Q: A phenylalanine juts from a loop of the target, a type II toxin-antitoxin system PemK/MazF family toxin, and the framework of a nanobody binder gathers around it.

The target is: MYYNEGDVVYADILYMRHKGKKTERPTIIILEEKKETIIIAPISHKFKAGTYHLPLISPEEIVGKKLKYKVSFILIEETQEIERKFLRKKTQRRLKTSKFRQVLIFVRDAESIGKLKRLKGKSVFS

The starting binder is: QVQLQESGGGLVQAGGSLRLSCAASGSISSDATAGWYRQAPGKQREFVAISYKSITVEAGSVKGRFTISRDNAKNTVYLQMNSLEPEDTAVYYCNVQLAPRMYWGQGTQVTVSA

The two are predicted to dock like this:
């Protein structure tokens, strides 16, 4: 399956409330660095206290089909590396280029201050 | 480094109005995302309103009653709350996303009595 950075794709991922079990969630493709793995950031329609998050406004910041909710949240802290086999369905959506650049800025900031819970000790950007 | 300080909370009767202010210790870019969130006792913090450039969005539960605004010259974000209901009782938090950083205020209590 063909993916691009900034695409919105469903994936089976570890999610904060579902300890130890992967659940299917919408995600943003952050980086396609390795052959067998990919870096993604989850999207949620519910705000979560204490998370380092970034609002996503639909349709203003989306290319393609609008999201169900006017405001969703990109869970920057939950950025994670997953095996490509856990990527599921593409959504016919991607972030506008300016929004994706904003996401990358916040991922870098979260990395620099130790807020990437799922990537501690790993660099997102080489 | 930016510090955020909320003010304007308090006790108000149902049907009343309050205006919350969030003062930032540094300059807020017009491209910064500013928002208000609230947490009622025993509940998770929830989204109330967001302002980004010319776009404002209020949560469905407060749409038409609450309005977010900002005065970038004063480095201040506001939440005008009208037609208050007891269900609006919560601690209200200001959030500013000023790339590359995200900042939170300490919160201000709003209590709406029947």
């Amino acid at each position: 399956m063909y993916y691009n950075e900034g695409d919105v794709v469903y994936a089976d991922i570890l999610y904060m409330r579902h300890k130890g079990k992967k659940t299917e969630r919408p995600t943003i493709i952050i980086l396609e660095e390795k052959k067998e793995t990919i870096i993604i950031a989850p999207i949620s329609h519910k705000f979560k206290a204490g998370t380092y998050h970034l609002p996503l406004i639909s349709p203003e910041e989306i290319v393609g089909k609008k999201l169900k909710y006017k405001v969703s949240f990109i869970l920057i802290e939950e950025t994670q590396e997953i095996e490509r086999k856990f990527l599921r369905k593409k959504t016919q959506r991607r972030l506008k280029t300016s929004k994706f650049r904003q996401v990358l800025i916040f991922v870098r900031d979260a990395e620099s201050i130790g807020k990437l819970k799922r990537l501690k000790g790993k660099s997102v950007f080489s | 480094q930016v510090q955020l300080q909320e003010s304007g909370g308090g006790l108000v009767q149902a049907g009343g109005s309050l205006r919350l202010s969030c003062a930032a210790s540094g300059s807020i870019s017009s491209d910064a995302t500013a928002g208000w969130y609230r947490q009622a006792p025993g509940k998770q913090r929830e989204f109330v309103a967001i302002s980004y450039k010319s776009i404002t969005v209020e949560a469905g539960s407060v749409k038409g009653r609450f309005t977010i605004s900002r005065d970038n010259a004063k480095n201040t974000v506001y939440l005008q709350m009208n037609s208050l209901e007891p269900e609006d009782t919560a601690v209200y938090y200001c959030n500013v996303q000023l790339a590359p950083r995200m900042y939170w205020g300490q919160g201000t209590q709003v209590t709406v009595s029947a």

With each chain numbered sequentially, not by an antibody scheme, how do they meet?

A: The structures are modelled, so every effect on binding is a prediction, not a measurement. That phenylalanine, target F47, lies against binder Y37, R45 and W104. The binder's CDR2 covers target P55, I57, E60, K70 and V71, while CDR3 reaches target Y52, H53 and a helix bearing F106 and D109.

Q: Binder V57, in CDR2, rests on target K70 and V71. What would you expect V57->T to do to binding, if anything?

A: Probably weaken it. Threonine keeps those contacts, while binder T33 gains target P55 and binder Y37 loses target F73. Threonine has nearly valine's shape, so the likely cost is a hydroxyl where a methyl met nonpolar surface. The start remains the best design so far.

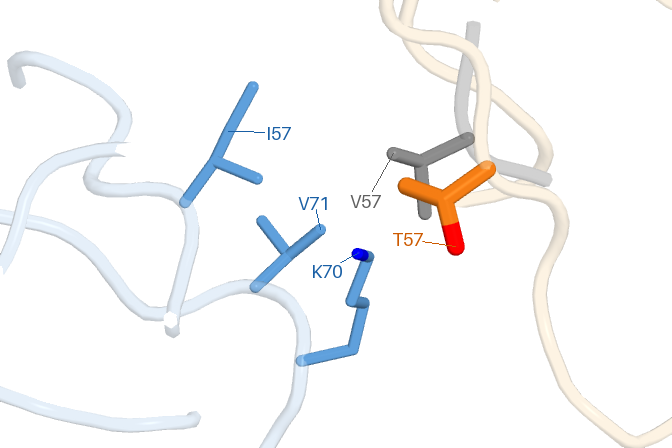
V57->T beside target I57, K70 and V71, with the old side chain gray, the new one orange and target residues blue. Dashes in these pictures mark polar contacts in a single prediction; a bond that most other predictions lack is treated as absent in the text.

Q: V57->D + N95->T changes the same valine and a CDR3 asparagine with no steady target contact. Where does this variant stand relative to the start?

A: Far behind in predicted binding, with no reliable placement on the target. Burying a charge against target V71 may cost more than nearby K70 repays, but the edits cannot be judged separately.

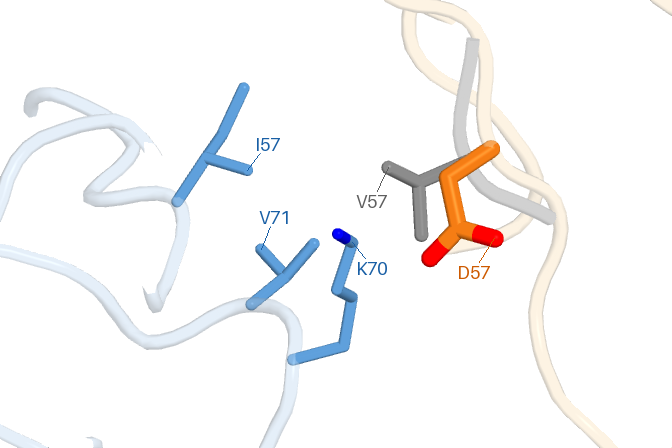
V57->D overlaid on the earlier design's pose, near target I57, K70 and V71.

Q: V57->Q + R101->Y again replaces the valine, along with the CDR3 arginine that forms a salt bridge with target D109. A better binder or a worse one?

A: A much worse one, by prediction, and its position is uncertain. Tyrosine cannot supply arginine's positive charge, and glutamine is longer and more polar than valine. Either could be responsible.

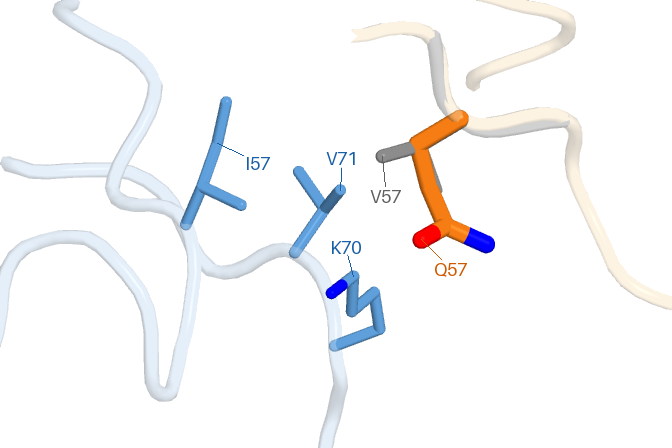
V57->Q overlaid on the earlier design's pose, with target I57, K70 and V71.

Q: Binder I50, in CDR2, touches target P55 and V71. Binder P100, in CDR3, leans on target D109, and its backbone hydrogen-bonds to target Y52. What does I50->D + P100->L do to the strength of the complex?

A: It is predicted to weaken it greatly, leaving no convincing bound arrangement. Aspartate brings charge to a hydrophobic patch, and losing proline may loosen CDR3, though neither explanation is isolated.

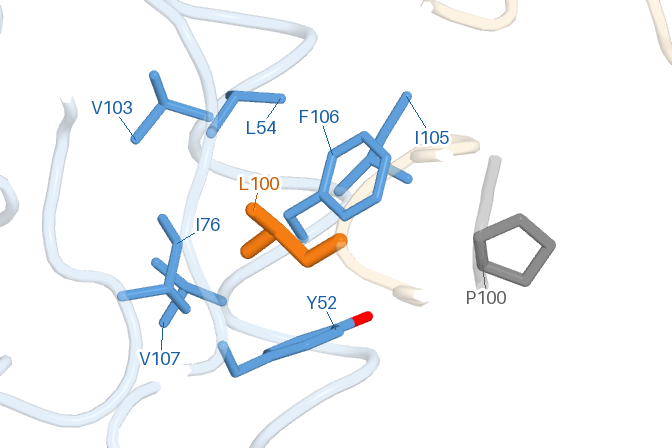
P100->L overlaid on the earlier design's pose, near target Y52, L54, I105 and F106.

Q: Binder Y52, in CDR2, sits against target I57, and binder Q97, in CDR3, against target P55. Is Y52->N + Q97->V a help, a hindrance or neither?

A: A help, in the predictions. V97 keeps target P55 and adds F106, while N52 only grazes target E61. Binder M102 gains target L54 and F106, and binder R45 loses target A49. Valine plausibly suits the nonpolar proline and phenylalanine rings better than glutamine does, but the credit belongs to the pair. Both edits carry forward.

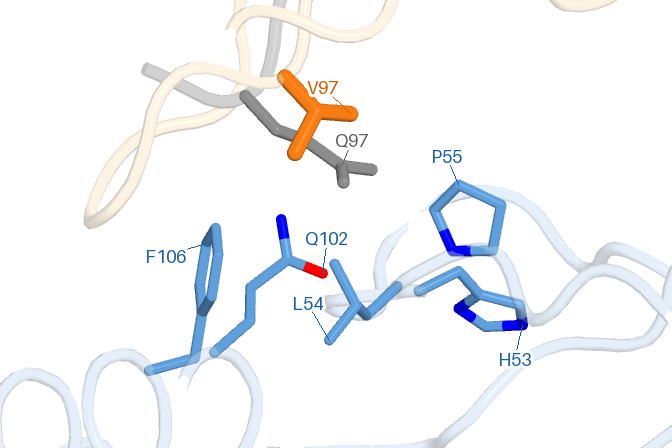
Q97->V among target H53, L54, P55, Q102 and F106.

Q: In CDR3, binder M102 now lies against target Y52, H53, L54 and F106, and binder I50 still meets target P55 and V71. Is I50->S + M102->P an improvement or a regression over the best design so far?

A: A large predicted regression, with no trustworthy pose from which to read contacts. Serine gives up hydrophobic bulk, and proline both shortens the side chain and constrains the backbone. Either might unseat the binder.

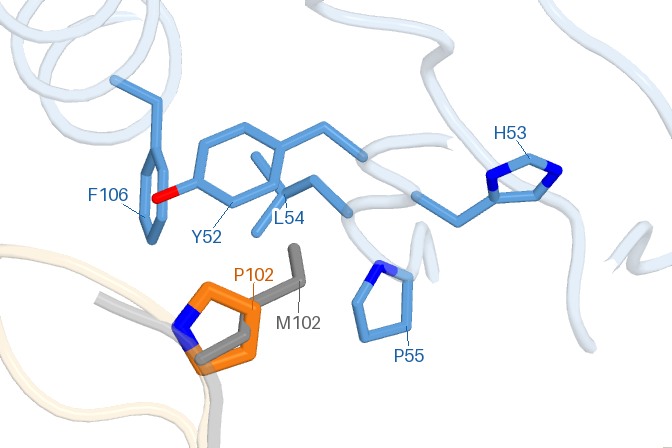
M102->P overlaid on the earlier design's pose, with target Y52, H53, L54 and F106.

Q: T33->Y + M102->N replaces that same methionine and a CDR1 threonine with no steady contact. What would you expect for binding?

A: Probably stronger binding. Y33 lies against target I57 and E61 and hydrogen-bonds to E61 and K99. N102 keeps only target H53, but binder Y37 and W104 now touch that histidine too, Y37 with a hydrogen bond. Tyrosine seems to span a gap that threonine cannot, and the smaller asparagine may let the framework approach H53. Their shares are unknown, and both join the best design so far.

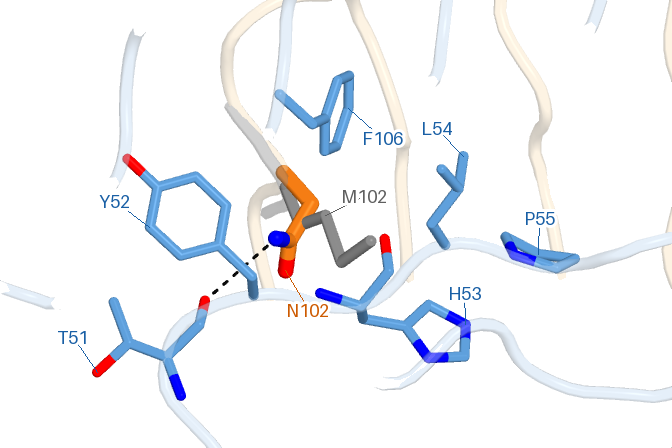
M102->N beside target T51, Y52, H53, L54 and F106.

Q: Y33->K puts lysine in place of the tyrosine that reaches target I57, E61 and K99. Where does this variant stand against the best design so far?

A: Behind it, as computed. K33 keeps target I57 and forms a salt bridge with E61, but also sits near the positive charge of target K99. Binder R101 gains contacts with target Y52 and D109, yet these do not make up the difference. Repulsion and the missing ring probably outweigh the salt bridge, whereas a neutral hydroxyl can partner both charges.

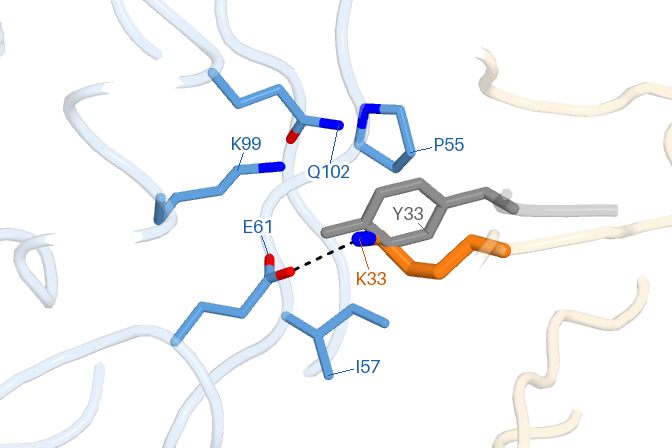
Y33->K with target P55, I57, E61, K99 and Q102.

Q: Y33->N + V97->G changes that tyrosine and the binder valine touching target P55 and F106. Does it make a better or a worse binder?

A: A far worse one is predicted, and it finds no dependable position on the target. Asparagine is probably too short to replace tyrosine, and glycine leaves no side chain to pack against the rings.

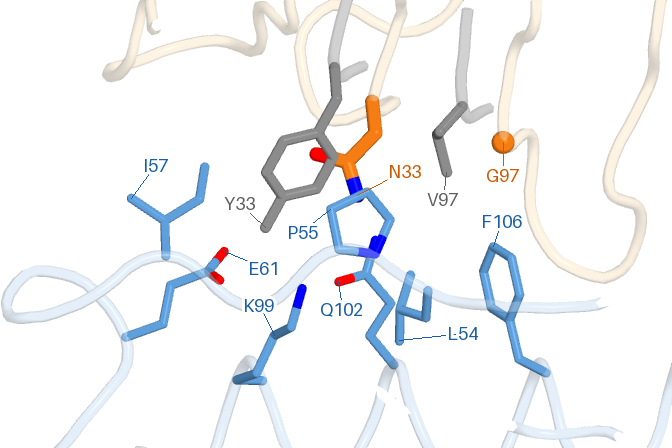
Y33->N + V97->G with target P55, I57, E61, K99 and F106.

Q: Binder V57 rests on target K70 and V71, and binder N102 on target H53. What does V57->M + N102->L do to the strength of the complex?

A: It sharply weakens the modelled complex. M57 trades target V71 for I57, and L102 touches target Y52 and F106 as well as H53. Binder R45 and I50 gain target A49 and I57 respectively, but binder Y37 loses its packing and hydrogen bond with H53. The bulkier residues may shift the binder off that histidine, so added hydrophobic contact need not mean a better fit.

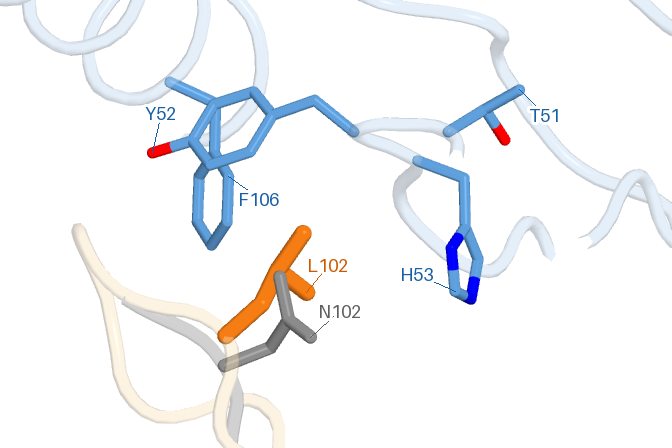
N102->L beside target T51, Y52, H53 and F106.

Q: Binder N95 now just brushes target H53. What is your verdict on N95->G: help, hindrance or neither?

A: A predicted hindrance. G95 makes no steady contact, binder Y37 lets go of target H53, and binder Y33 loses its hydrogen bond to target K99. This suggests that N95 supports the surrounding interface while contributing little contact itself.

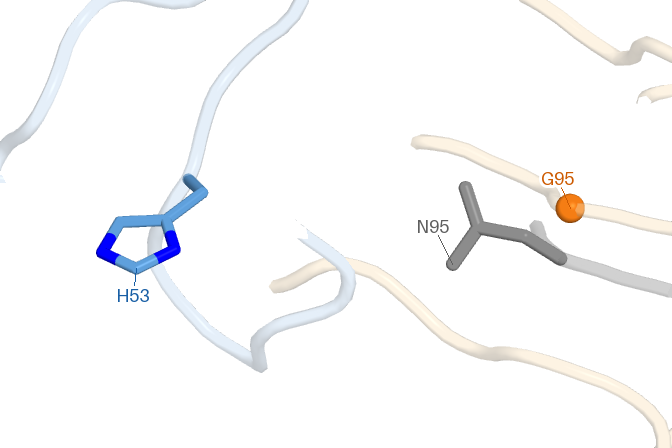
N95->G near target H53.

Q: Binder N52 has no steady target contact at this point. Is N52->H an improvement or a regression?

A: An improvement in predicted binding. H52 settles against target I57, which binder I55 releases. Binder Y33 gains target Q102, and binder F47 gains target F73. A ring probably covers the isoleucine better than a short amide, consistent with the original tyrosine touching it too. This becomes the best design so far.

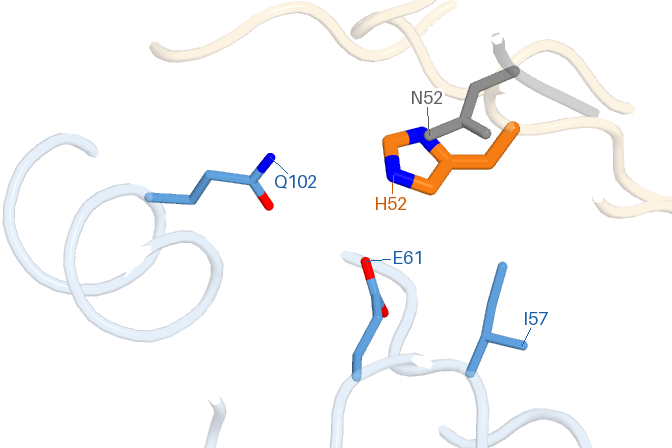
N52->H with target I57, E61 and Q102.

Q: Binder A32, in CDR1, makes no lasting contact, and binder P100 leans on target D109. What would you expect from A32->E + P100->V?

A: Probably little change in binding. E32 finds no partner, while V100 touches target I105, F106 and D109, and binder N102 hydrogen-bonds to the backbone of target T51. However, binder Y33, V97 and A99 lose their packing with target Q102, P55 and F106 respectively. The gains and losses appear to cancel, and neither edit is kept.

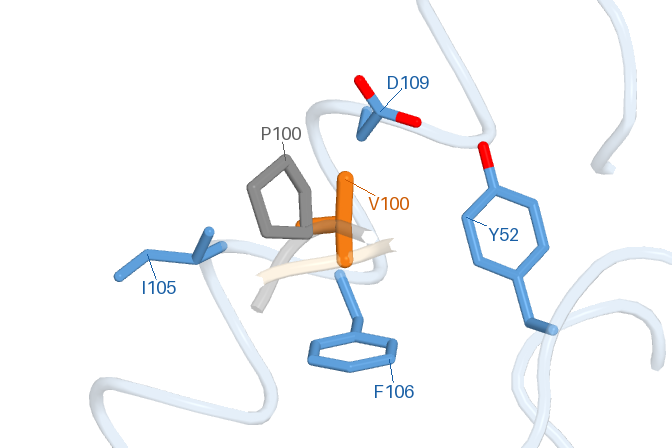
P100->V beside target Y52, I105, F106 and D109.

Q: N95->Q + P100->I replaces the binder asparagine skimming target H53 and the proline on target D109. Where does it stand relative to the best design so far?

A: Behind it in the predictions. Q95 only grazes target H53 and P55, and I100 meets target I105 instead of D109. Binder Y33 and A99 lose packing with target Q102 and F106 respectively. The larger side chains may nudge CDR3 out of place, though either edit could dominate.

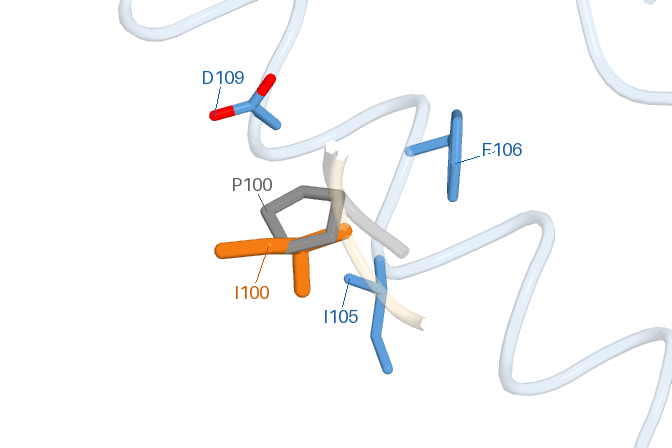
P100->I with target I105, F106 and D109.

Q: Binder Y33 now lies against target P55, I57, E61 and Q102, hydrogen-bonding to E61, K99 and Q102. Binder V57 remains on target K70 and V71. Does Y33->I + V57->L give a better or a worse binder?

A: A much worse one, as modelled. L57 keeps valine's partners and binder I50 gains target V71, but I33 touches only target P55. Losing tyrosine's reach and hydrogen bonds is the likelier cause, although leucine may contribute.

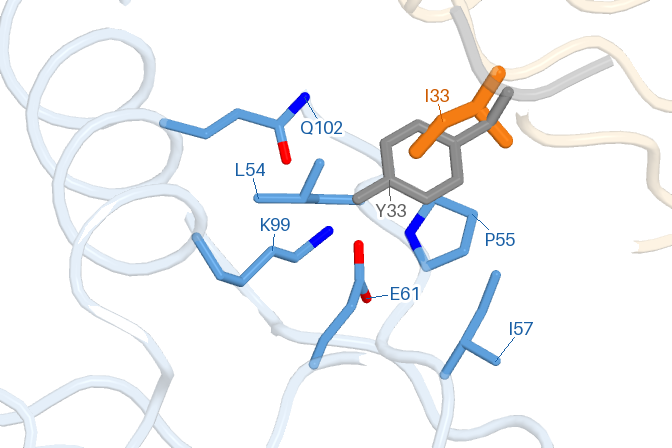
Y33->I among target P55, I57, E61, K99 and Q102.

Q: Binder A99, in CDR3, touches target I105 and F106, while binder A32 still has no steady partner. What does A32->E + A99->G do to the strength of the complex?

A: Nothing notable is predicted. E32 again makes no steady contact, and G99 only brushes target F106. The contacts do not explain why the lost packing costs so little. Neither edit is kept.

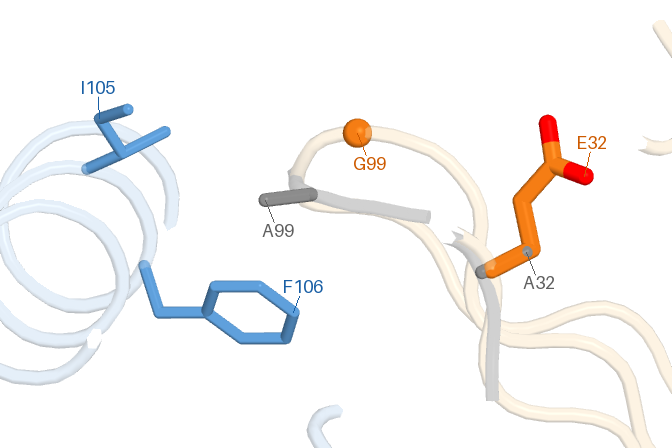
A32->E + A99->G, shown with target I105 and F106.

Q: Which design is best overall?

A: The one carrying T33->Y + Y52->H + Q97->V + M102->N. It is predicted to bind far better than the start, with a confidently modelled interface.

Its sequence is: QVQLQESGGGLVQAGGSLRLSCAASGSISSDAYAGWYRQAPGKQREFVAISHKSITVEAGSVKGRFTISRDNAKNTVYLQMNSLEPEDTAVYYCNVVLAPRNYWGQGTQVTVSA

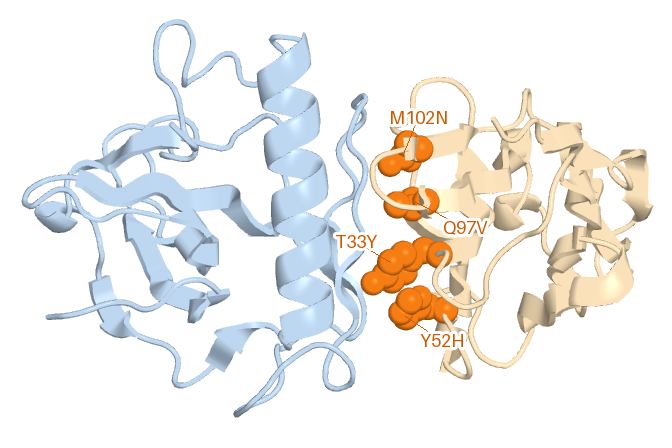
The whole final complex, with the target pale blue, the binder pale orange and side chains that differ from the start as orange spheres.

Q: What does this target want from a binder?

A: The predictions favor tyrosine at binder position 33, with a ring for target P55 and I57 and a hydroxyl for the polar patch of E61, K99 and Q102. They prefer histidine to asparagine at binder 52, against target I57. Compact hydrophobic residues fit nearby: binder I50 on target P55, binder V57 on target K70 and V71, and binder V97 between target P55 and F106.

Around target H53, they favor binder N102 alongside Y37 and W104, with N95 apparently in support. Those framework aromatics also join binder R45 around target F47, while binder P100 and the positive R101 meet target D109. The evidence for binder positions 50, 97 and 100 to 102 comes only from paired edits, and positions 32, 99 and 100 tolerate some change.

The predictions argue against lysine at binder 33, beside target K99, against threonine at binder 57 and against glycine at binder 95. Less directly, they discourage polar replacements for binder I50, other replacements for binder V57, and edits that pull binder Y37 away from target H53.